Researcher: The target is a Tfx family DNA-binding protein from Nitrososphaeria archaeon, possibly one domain of it.

Target sequence: MKKIVKPFLTEKQVKVLRLRMSGLTQDQVAEILKISREAVANLEKRAYVNIMRARQTLKIIEEMNLGDEVVIPTGTPLTDVPRKVLDRADMLGIKLVLGAEAIYNLVKKRARKKGDHLVAPLRIKILKTGKIKLIL

Starting nanobody, numbered straight along the chain: QVQLQESGGGLVQPGGSLRLSCAASGSTLSDHAMGWYRQVPGKERELVATITDDGSTNFADSARGRFTISRGNAKNTVYLQMNNLKPEDTAVYYCWSFNLETNDPPTWGQGTQVTVSS

Here is the predicted structure of the unmutated complex.
């Protein structure tokens, strides 16, 4: 198992959010966590700031085509697609279920193509389970 | 991972009493906050009572003075004693568990129906 990168939110921030999402007031959360209500309010405020920063980072990543959806441009040879998918999975730390030949066969069967080349962009979602999904 | 199962619901007349039980399997609840929520169809789930890992309790205004919450000796069971029941207490009651030592989401039971009607 790969070493897990710590989330942007601190453990206390996550606990505060989980309890608040369960419908508890800040006072009730404070009692359960054995801290002041003011500390709960501060943790919650900082948690939302961190959430907004993470959302902006993800927005930039999607603009750069670096996320868990690989966009393969029109004109790409079908034979190039498996490496692009495998390289992205490696970058994401995900071990794919399918090997290169299986990915090629899936793309050849399902993608919009003329001859050996794509005629439309192909979007491929890489799931944390190692499965892939073609979004046509 | 903890699994929660509620029991003890049923039909009761106004002014009556019921005792709800929530049994945990998979681990002990000694490091957990526990609670009971209820939900009327079409409304959001609402808190009824909580009990901390060290035994401190809290109650919603609607339950205060009529309900008590407690843990069993082995800390694998949580009870909600409901007295002087009113028609507005009619709801599905859910057990809730939150592990104070981990970063896991809360665990919910599947619910038990309480109906207060003449």

Structures and binding outcomes alike are predictions computed from modelled complexes of target and binder; none of them is measured.

First variant: F to T at position 98, in CDR3. Will the target be bound less tightly?

Modeller: Yes, much less tightly, by prediction. In the starting design, binder F98 lies against target K15, R18 and L19. With T98 the model gives no placement it can trust, so no new contacts can be read. A likely reason is size: T is far smaller than F and has no aromatic ring to cover those three side chains. The starting design remains the current lead.

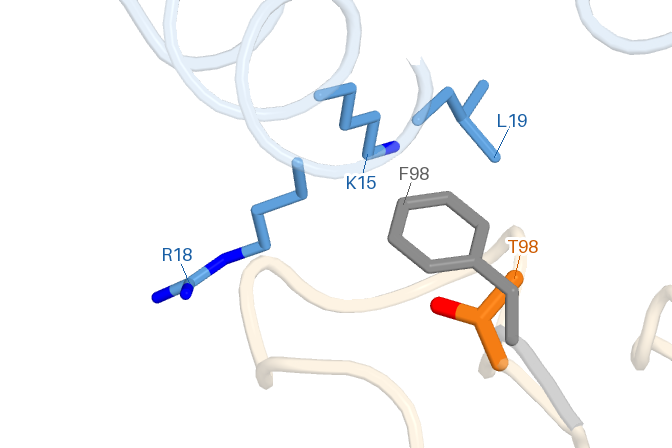
F98T, with the old side chain gray, the new one orange and target residues K15, R18 and L19 blue, the variant laid onto the earlier design's pose. Each close-up shows one of several predicted models, with close polar atoms joined by dashes; only those that persist from model to model count as bonds in the text.

Researcher: Next, two changes together in CDR3: L to D at position 100 and P to Y at position 105. Assuming this variant were built, would it beat the current lead?

Modeller: Probably not; it is predicted to fall far short. In the lead, the backbone of L100 hydrogen-bonds to target K15, and P105 rests on target R18. Neither D100 nor Y105 gets a reliable placement. Putting a charge where a greasy side chain was may be costly, but the changes came together, so neither can be blamed alone. The lead stands.

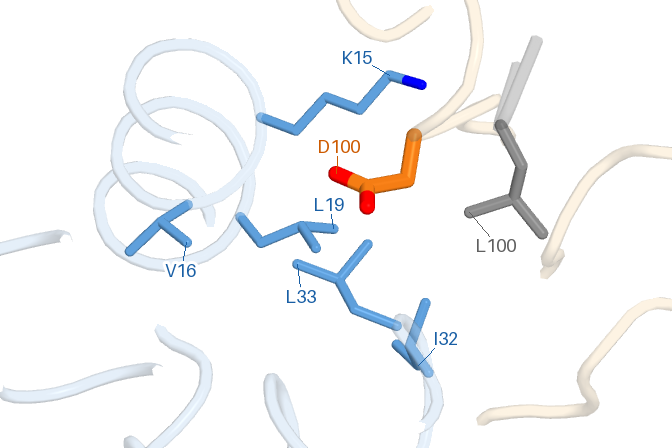
L100D beside target residues K15, V16, L19, I32 and L33, laid onto the earlier design's pose.

Researcher: Now T to G at position 102, also in CDR3. How does predicted affinity change?

Modeller: Predicted affinity falls, plainly though not drastically. T102 makes only glancing contact with target K15, and G102 has no dependable pose. So little contact is at stake that the interface doesn't really explain the loss. One possibility is that G, having no side chain, leaves the loop too flexible. The current lead is unchanged.

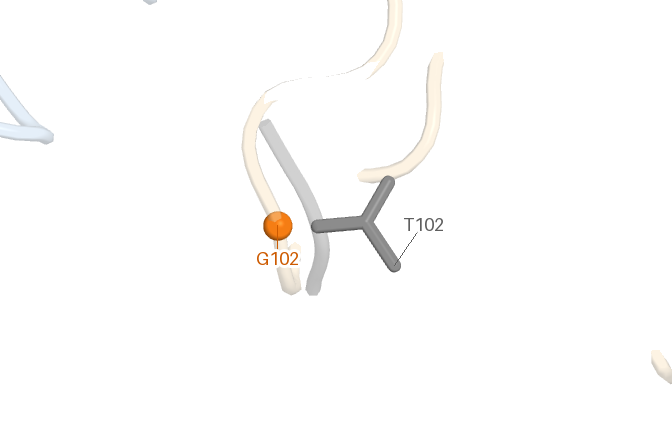
T102G in CDR3, with no target residue close enough to be drawn.

Researcher: Moving to CDR2, T to S at position 50. What would you expect against the target?

Modeller: Expect much weaker binding, if the prediction holds. T50 just grazes target L24, and the model can't settle S50 into a credible position. S is T without its methyl group, so a little nonpolar surface near L24 is lost. That seems a small change for so large a predicted drop, and the contacts don't account for the rest. The lead stays put.

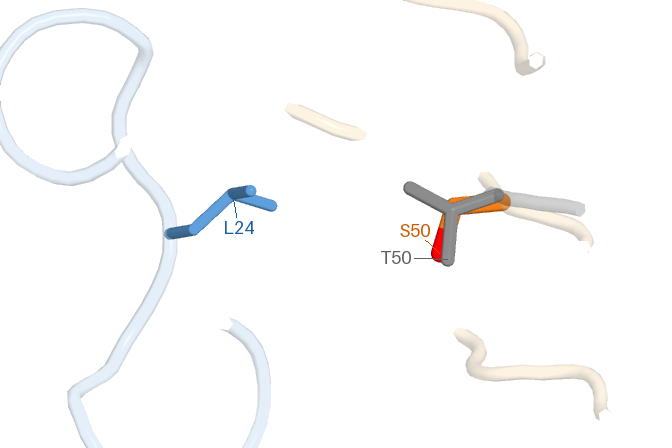
T50S in CDR2, near target residue L24.

Researcher: Back to position 102, this time T to P. Will the target be bound less tightly?

Modeller: Yes, far less tightly, the model suggests. The starting point is the same light touch on target K15, and P102 can't be placed with any confidence. P is rigid where G is flexible, so this loop may tolerate neither extreme, though that is inferred from the loop's likely shape and not from any contact. The current lead carries on.

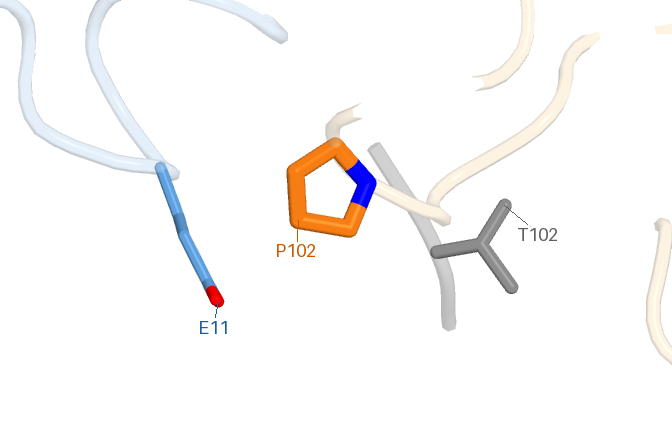
T102P near target residue E11, laid onto the earlier design's pose.

Researcher: W to Y at position 96, in CDR3. If it were built, would that variant beat the current lead?

Modeller: Probably not; it is predicted to fall well short. W96 covers target L19, S22 and L24 and also hydrogen-bonds to S22. Y96 keeps an aromatic ring and a polar group, yet no trustworthy pose emerges. The smaller ring system probably can't cover the same patch. The lead is unchanged.

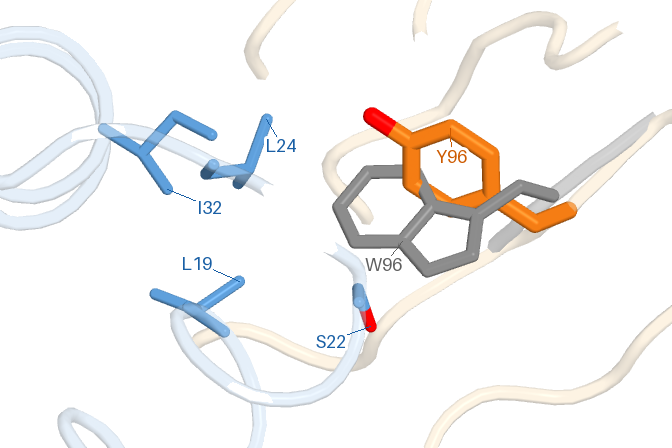
W96Y beside target residues L19, S22, L24 and I32, laid onto the earlier design's pose.

Researcher: L to Y at position 100, on its own this time. Describe the change in predicted affinity.

Modeller: Predicted affinity falls sharply. The contact seen for L100 is its backbone hydrogen bond to target K15, which doesn't depend directly on the side chain, so the listed contacts don't explain the result. Y is bulkier and more polar than L, and may simply not fit the space. Y100 has no reliable placement, and the current lead holds.

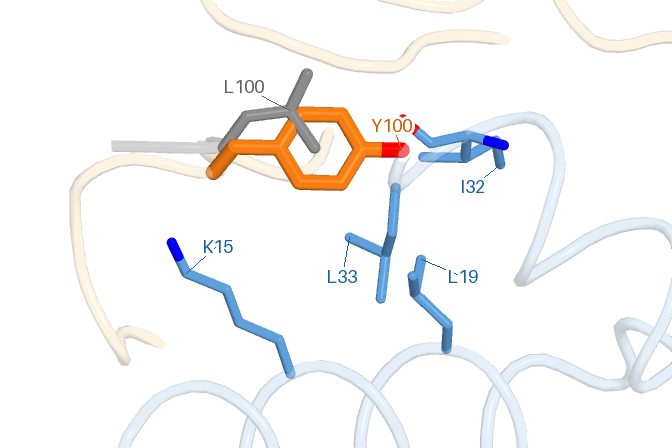
L100Y beside target residues K15, L19, I32 and L33, laid onto the earlier design's pose.

Researcher: In CDR2, T to H at position 57. What would you expect?

Modeller: Expect roughly unchanged binding, on the model's evidence. T57 only skims target E31, and H57 makes no lasting contact with the target at all. With so little to lose at this position, an even result is reasonable. It brings no gain either, so the lead keeps T57.

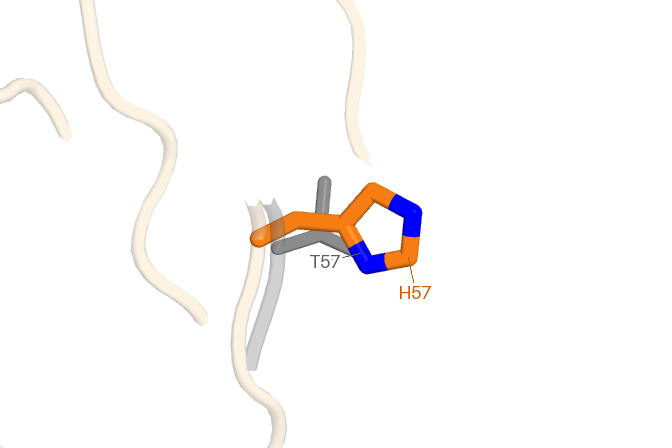
T57H in CDR2, with no target residue close enough to be drawn.

Researcher: Position 96 again, W to I. Will the target be bound less tightly?

Modeller: Yes, much less tightly, according to the prediction. I is greasy, which might seem to suit target L19 and L24, but it is smaller than W, has no ring and can't hydrogen-bond to S22 through its side chain. I96 finds no convincing pose. Y failed here too in the model, so the full size of W appears to matter. The lead stays as it was.

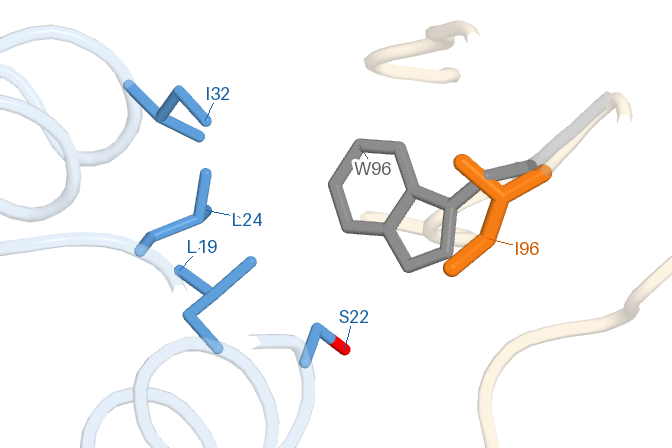
W96I beside target residues L19, S22, L24 and I32, laid onto the earlier design's pose.

Researcher: Two changes at once: S to R at position 56 in CDR2, and T to S at position 102 in CDR3. Would this variant beat the current lead if it were built?

Modeller: Most likely, yes; it is predicted to bind better. S56 hardly met target E31, whereas the R56 side chain forms a salt bridge with E31 and hydrogen-bonds to its backbone. It also sits close to K34, another positive charge, which is a drawback. S102 keeps the same faint contact with K15. The new contacts are all at position 56, where opposite charges meet, but the changes weren't separated, so the credit stays shared. This variant becomes the current lead.

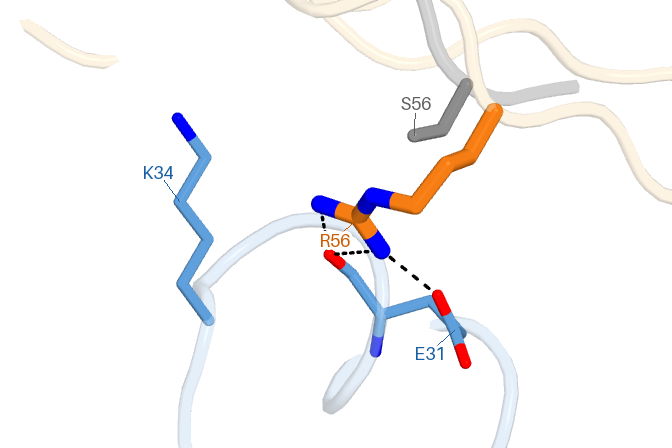
S56R beside target residues E31 and K34.

Researcher: On that new lead, T to V at position 52 together with D to N at position 54, both in CDR2. How does predicted affinity change?

Modeller: Predicted affinity falls a long way. T52 rests against target I32, and D54 forms a salt bridge with target K34. Neither V52 nor N54 has a pose worth trusting. N carries no charge, so it can't pair with K34 as D does, which may be part of the cost. The share due to V52 is unknown. The lead is kept.

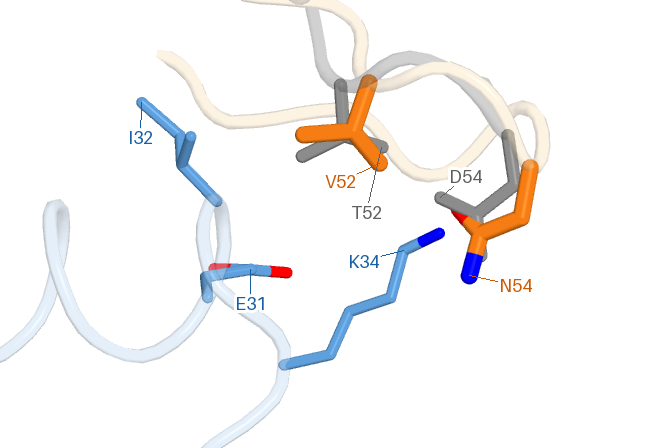
T52V and D54N beside target residues E31, I32 and K34.

Researcher: R to F at position 56, with E to Q at position 101 in CDR3. What would you expect against the target?

Modeller: Expect weaker binding, likely by a clear margin. F56 only brushes target E31, so both the salt bridge and the hydrogen bond that R56 made there are gone. Q101 touches K15 as lightly as E101 did, but without the negative charge. Both changes remove a charge that could suit its neighbour on the target, and the model doesn't separate their effects. The current lead survives.

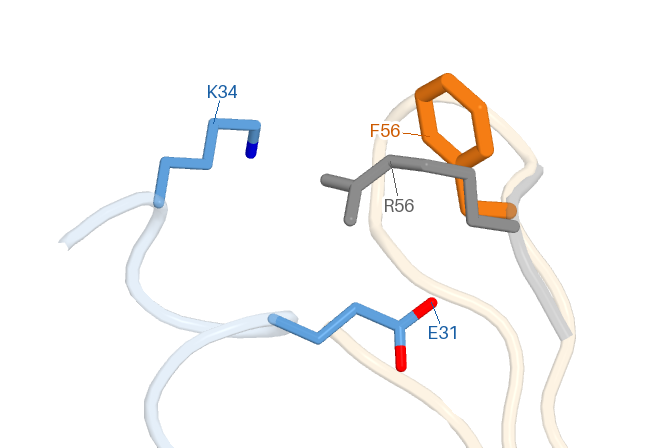
R56F beside target residues E31 and K34.

Researcher: N to T at position 103, in CDR3. Will the target be bound less tightly?

Modeller: No, more tightly, by prediction. In the current lead, N103 lies against target E11, and its backbone hydrogen-bonds to R18. T103 keeps both contacts and adds packing on V14. T has a methyl group that N lacks, which probably suits the nonpolar V14. This is a single change, so the predicted gain belongs to it. The variant becomes the current lead.

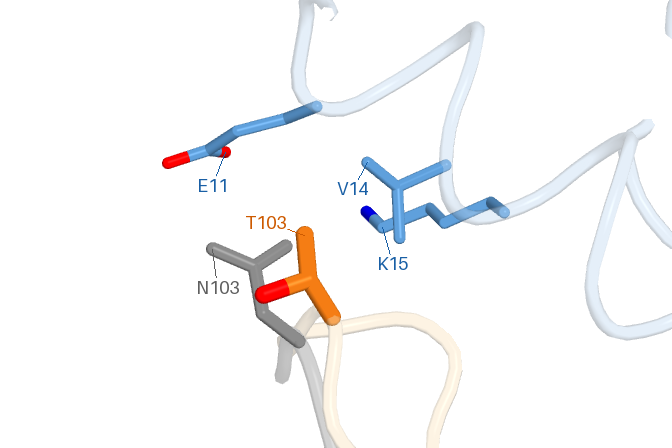
N103T beside target residues E11, V14 and K15.

Researcher: Now R to S at position 56, with P to G at position 105. Would that variant, once built, beat the current lead?

Modeller: Probably not; the prediction puts it far behind. S56 falls back to a faint contact with target E31, losing the salt bridge. G105 only grazes R18, where P105 had rested firmly, and neighbouring P106 loses its packing on R18 too. N58 gains a hydrogen bond to E31, evidently not enough to compensate. Losing charge at one site and bulk at the other may both hurt, in unknown proportion. The lead doesn't change.

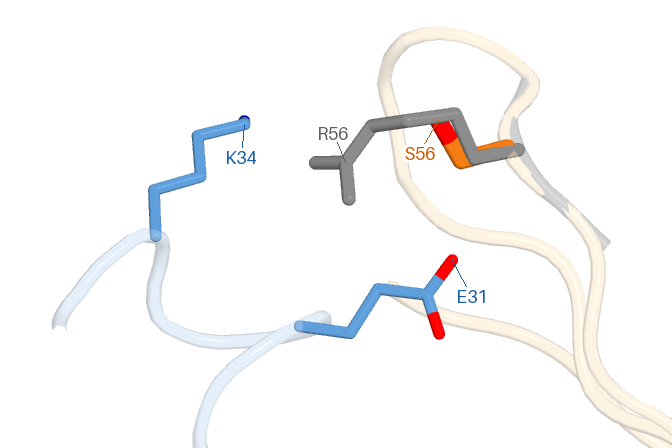
R56S beside target residues E31 and K34.

Researcher: R to Y at position 56, alongside S to Q at position 102. Describe the change in predicted affinity.

Modeller: Predicted affinity falls, a plain loss but not an extreme one. Y56 does lie against target E31, but an uncharged ring can't replace the salt bridge R56 makes there. Q102 has the same slight contact with K15 as S102. The lost charge pairing is a plausible reason, though the longer side chain at 102 could contribute as well. The current lead remains.

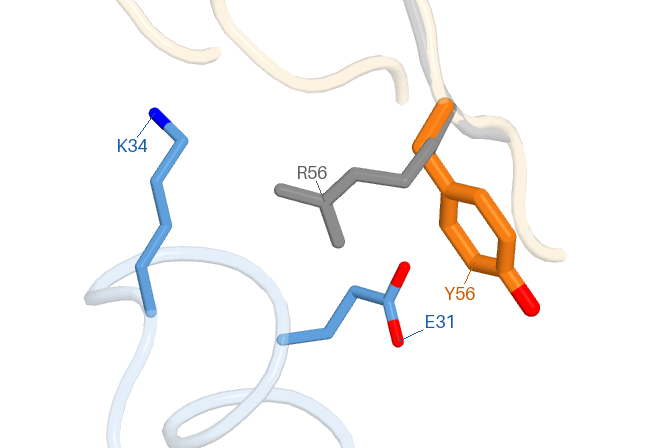
R56Y beside target residues E31 and K34.

Researcher: T to Y at position 50, in CDR2. What would you expect?

Modeller: Expect stronger binding, probably. T50 barely reached target L24, while Y50 spreads over L24, Q28, E31 and I32 and hydrogen-bonds to E31. There is a price: A33 no longer packs on I32, and R56 loses its salt bridge with E31, though not its hydrogen bond to the E31 backbone. A large aromatic side chain with a polar end seems to repay that, just as the smaller S fell short here. This variant is now the current lead.

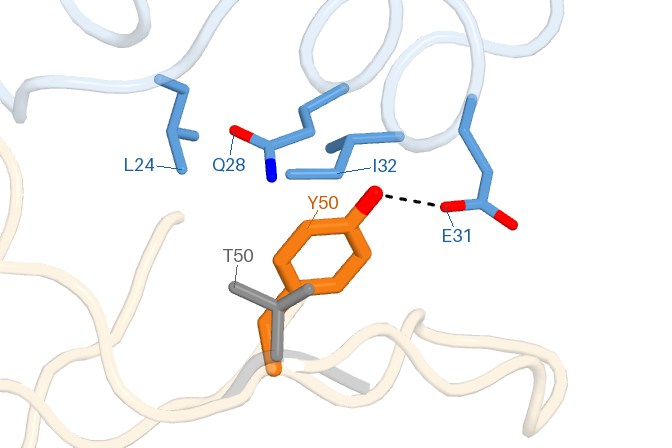
T50Y beside target residues L24, Q28, E31 and I32.

Researcher: D to Q at position 54, combined with W to M at position 96. Will the target be bound less tightly?

Modeller: Yes, less tightly, in the model's estimate. Q54 still lies against target K34 but has no charge to form the salt bridge D54 made. M96 holds no steady contact with the target, so the cover over L19, S22 and L24 disappears. Hydrogen bonds from R56 to the E31 backbone and from N58 to Q28 go as well. Either change could be responsible, and the lead keeps D54 and W96.

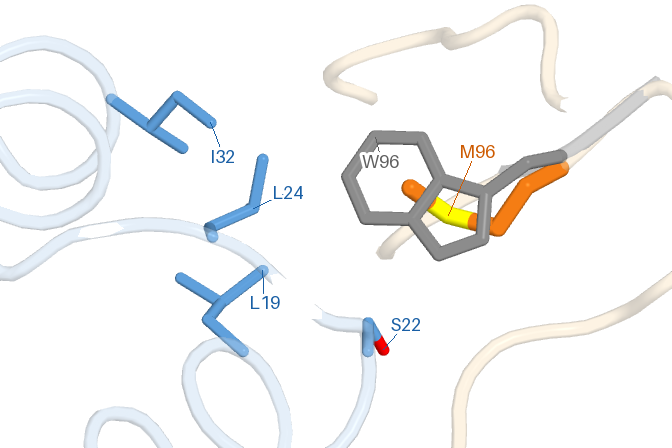
W96M beside target residues L19, S22, L24 and I32.

Researcher: A to V at position 33 in CDR1, with D to N at position 53 in CDR2. Would this variant beat the current lead?

Modeller: Probably not; they are predicted to be about even. V33 packs on target I32, which A33 only skimmed, as expected of a larger greasy side chain. N53 loses D53's salt bridge with K34, while R56 now lies against K34. The gain and the loss may cancel, but the two changes weren't tested apart. The current lead stays.

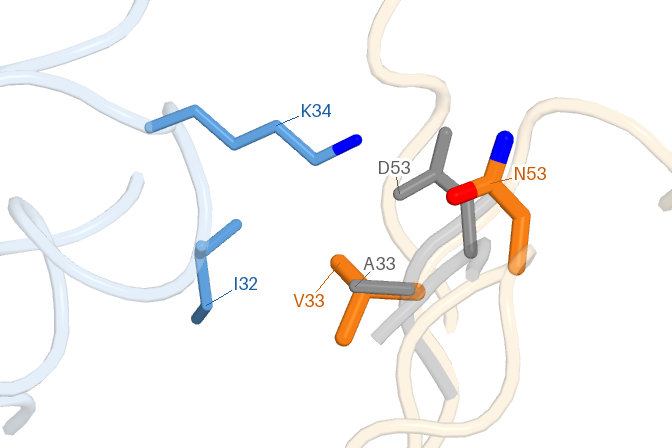
A33V and D53N beside target residues I32 and K34.

Researcher: Which design is best overall, then?

Modeller: The current lead, which differs from the starting nanobody by T to Y at position 50, S to R at position 56, T to S at position 102 and N to T at position 103. It is predicted to bind far better than the start, with moderate confidence in its modelled interface.

Final nanobody sequence: QVQLQESGGGLVQPGGSLRLSCAASGSTLSDHAMGWYRQVPGKERELVAYITDDGRTNFADSARGRFTISRGNAKNTVYLQMNNLKPEDTAVYYCWSFNLESTDPPTWGQGTQVTVSS

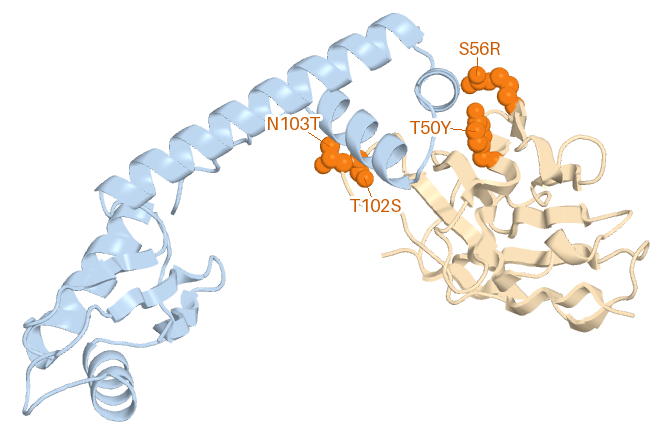
The whole final complex, target pale blue and nanobody pale orange, with the side chains that differ from the start as orange spheres.

Researcher: What does this target want from a binder?

Modeller: The predictions favor large aromatic side chains over its nonpolar patches. In CDR3, W96 covers L19, S22 and L24, and F98 covers K15, R18 and L19. Y or I at 96, and T at 98, each do much worse alone. In CDR2, Y50 reaches L24, Q28, E31 and I32, where T did less and S less still.

Charge should be matched to the target's. R56 suits E31, and every replacement tried after it arrived came out worse, though always beside a second change. The final model keeps R56's hydrogen bond but not its salt bridge, and K34 is an unfavorable neighbour. D53 and D54 pair with K34. Variants losing D54 do worse, again in company, while N53 comes out even alongside V33, so D53 looks less critical.

The rest of CDR3 seems to need a close fit. Keep L at 100, since Y fails there alone, and T at 103, which meets both E11 and V14. Keep P105 against R18, with the caution that it was only ever changed in pairs. At 102, avoid G and P; S is acceptable in a successful pair. Position 57 looks tolerant.

Above all, the predictions advise against shrinking the aromatics, dropping charges that face E31 or K34, and making CDR3 looser or stiffer at 102.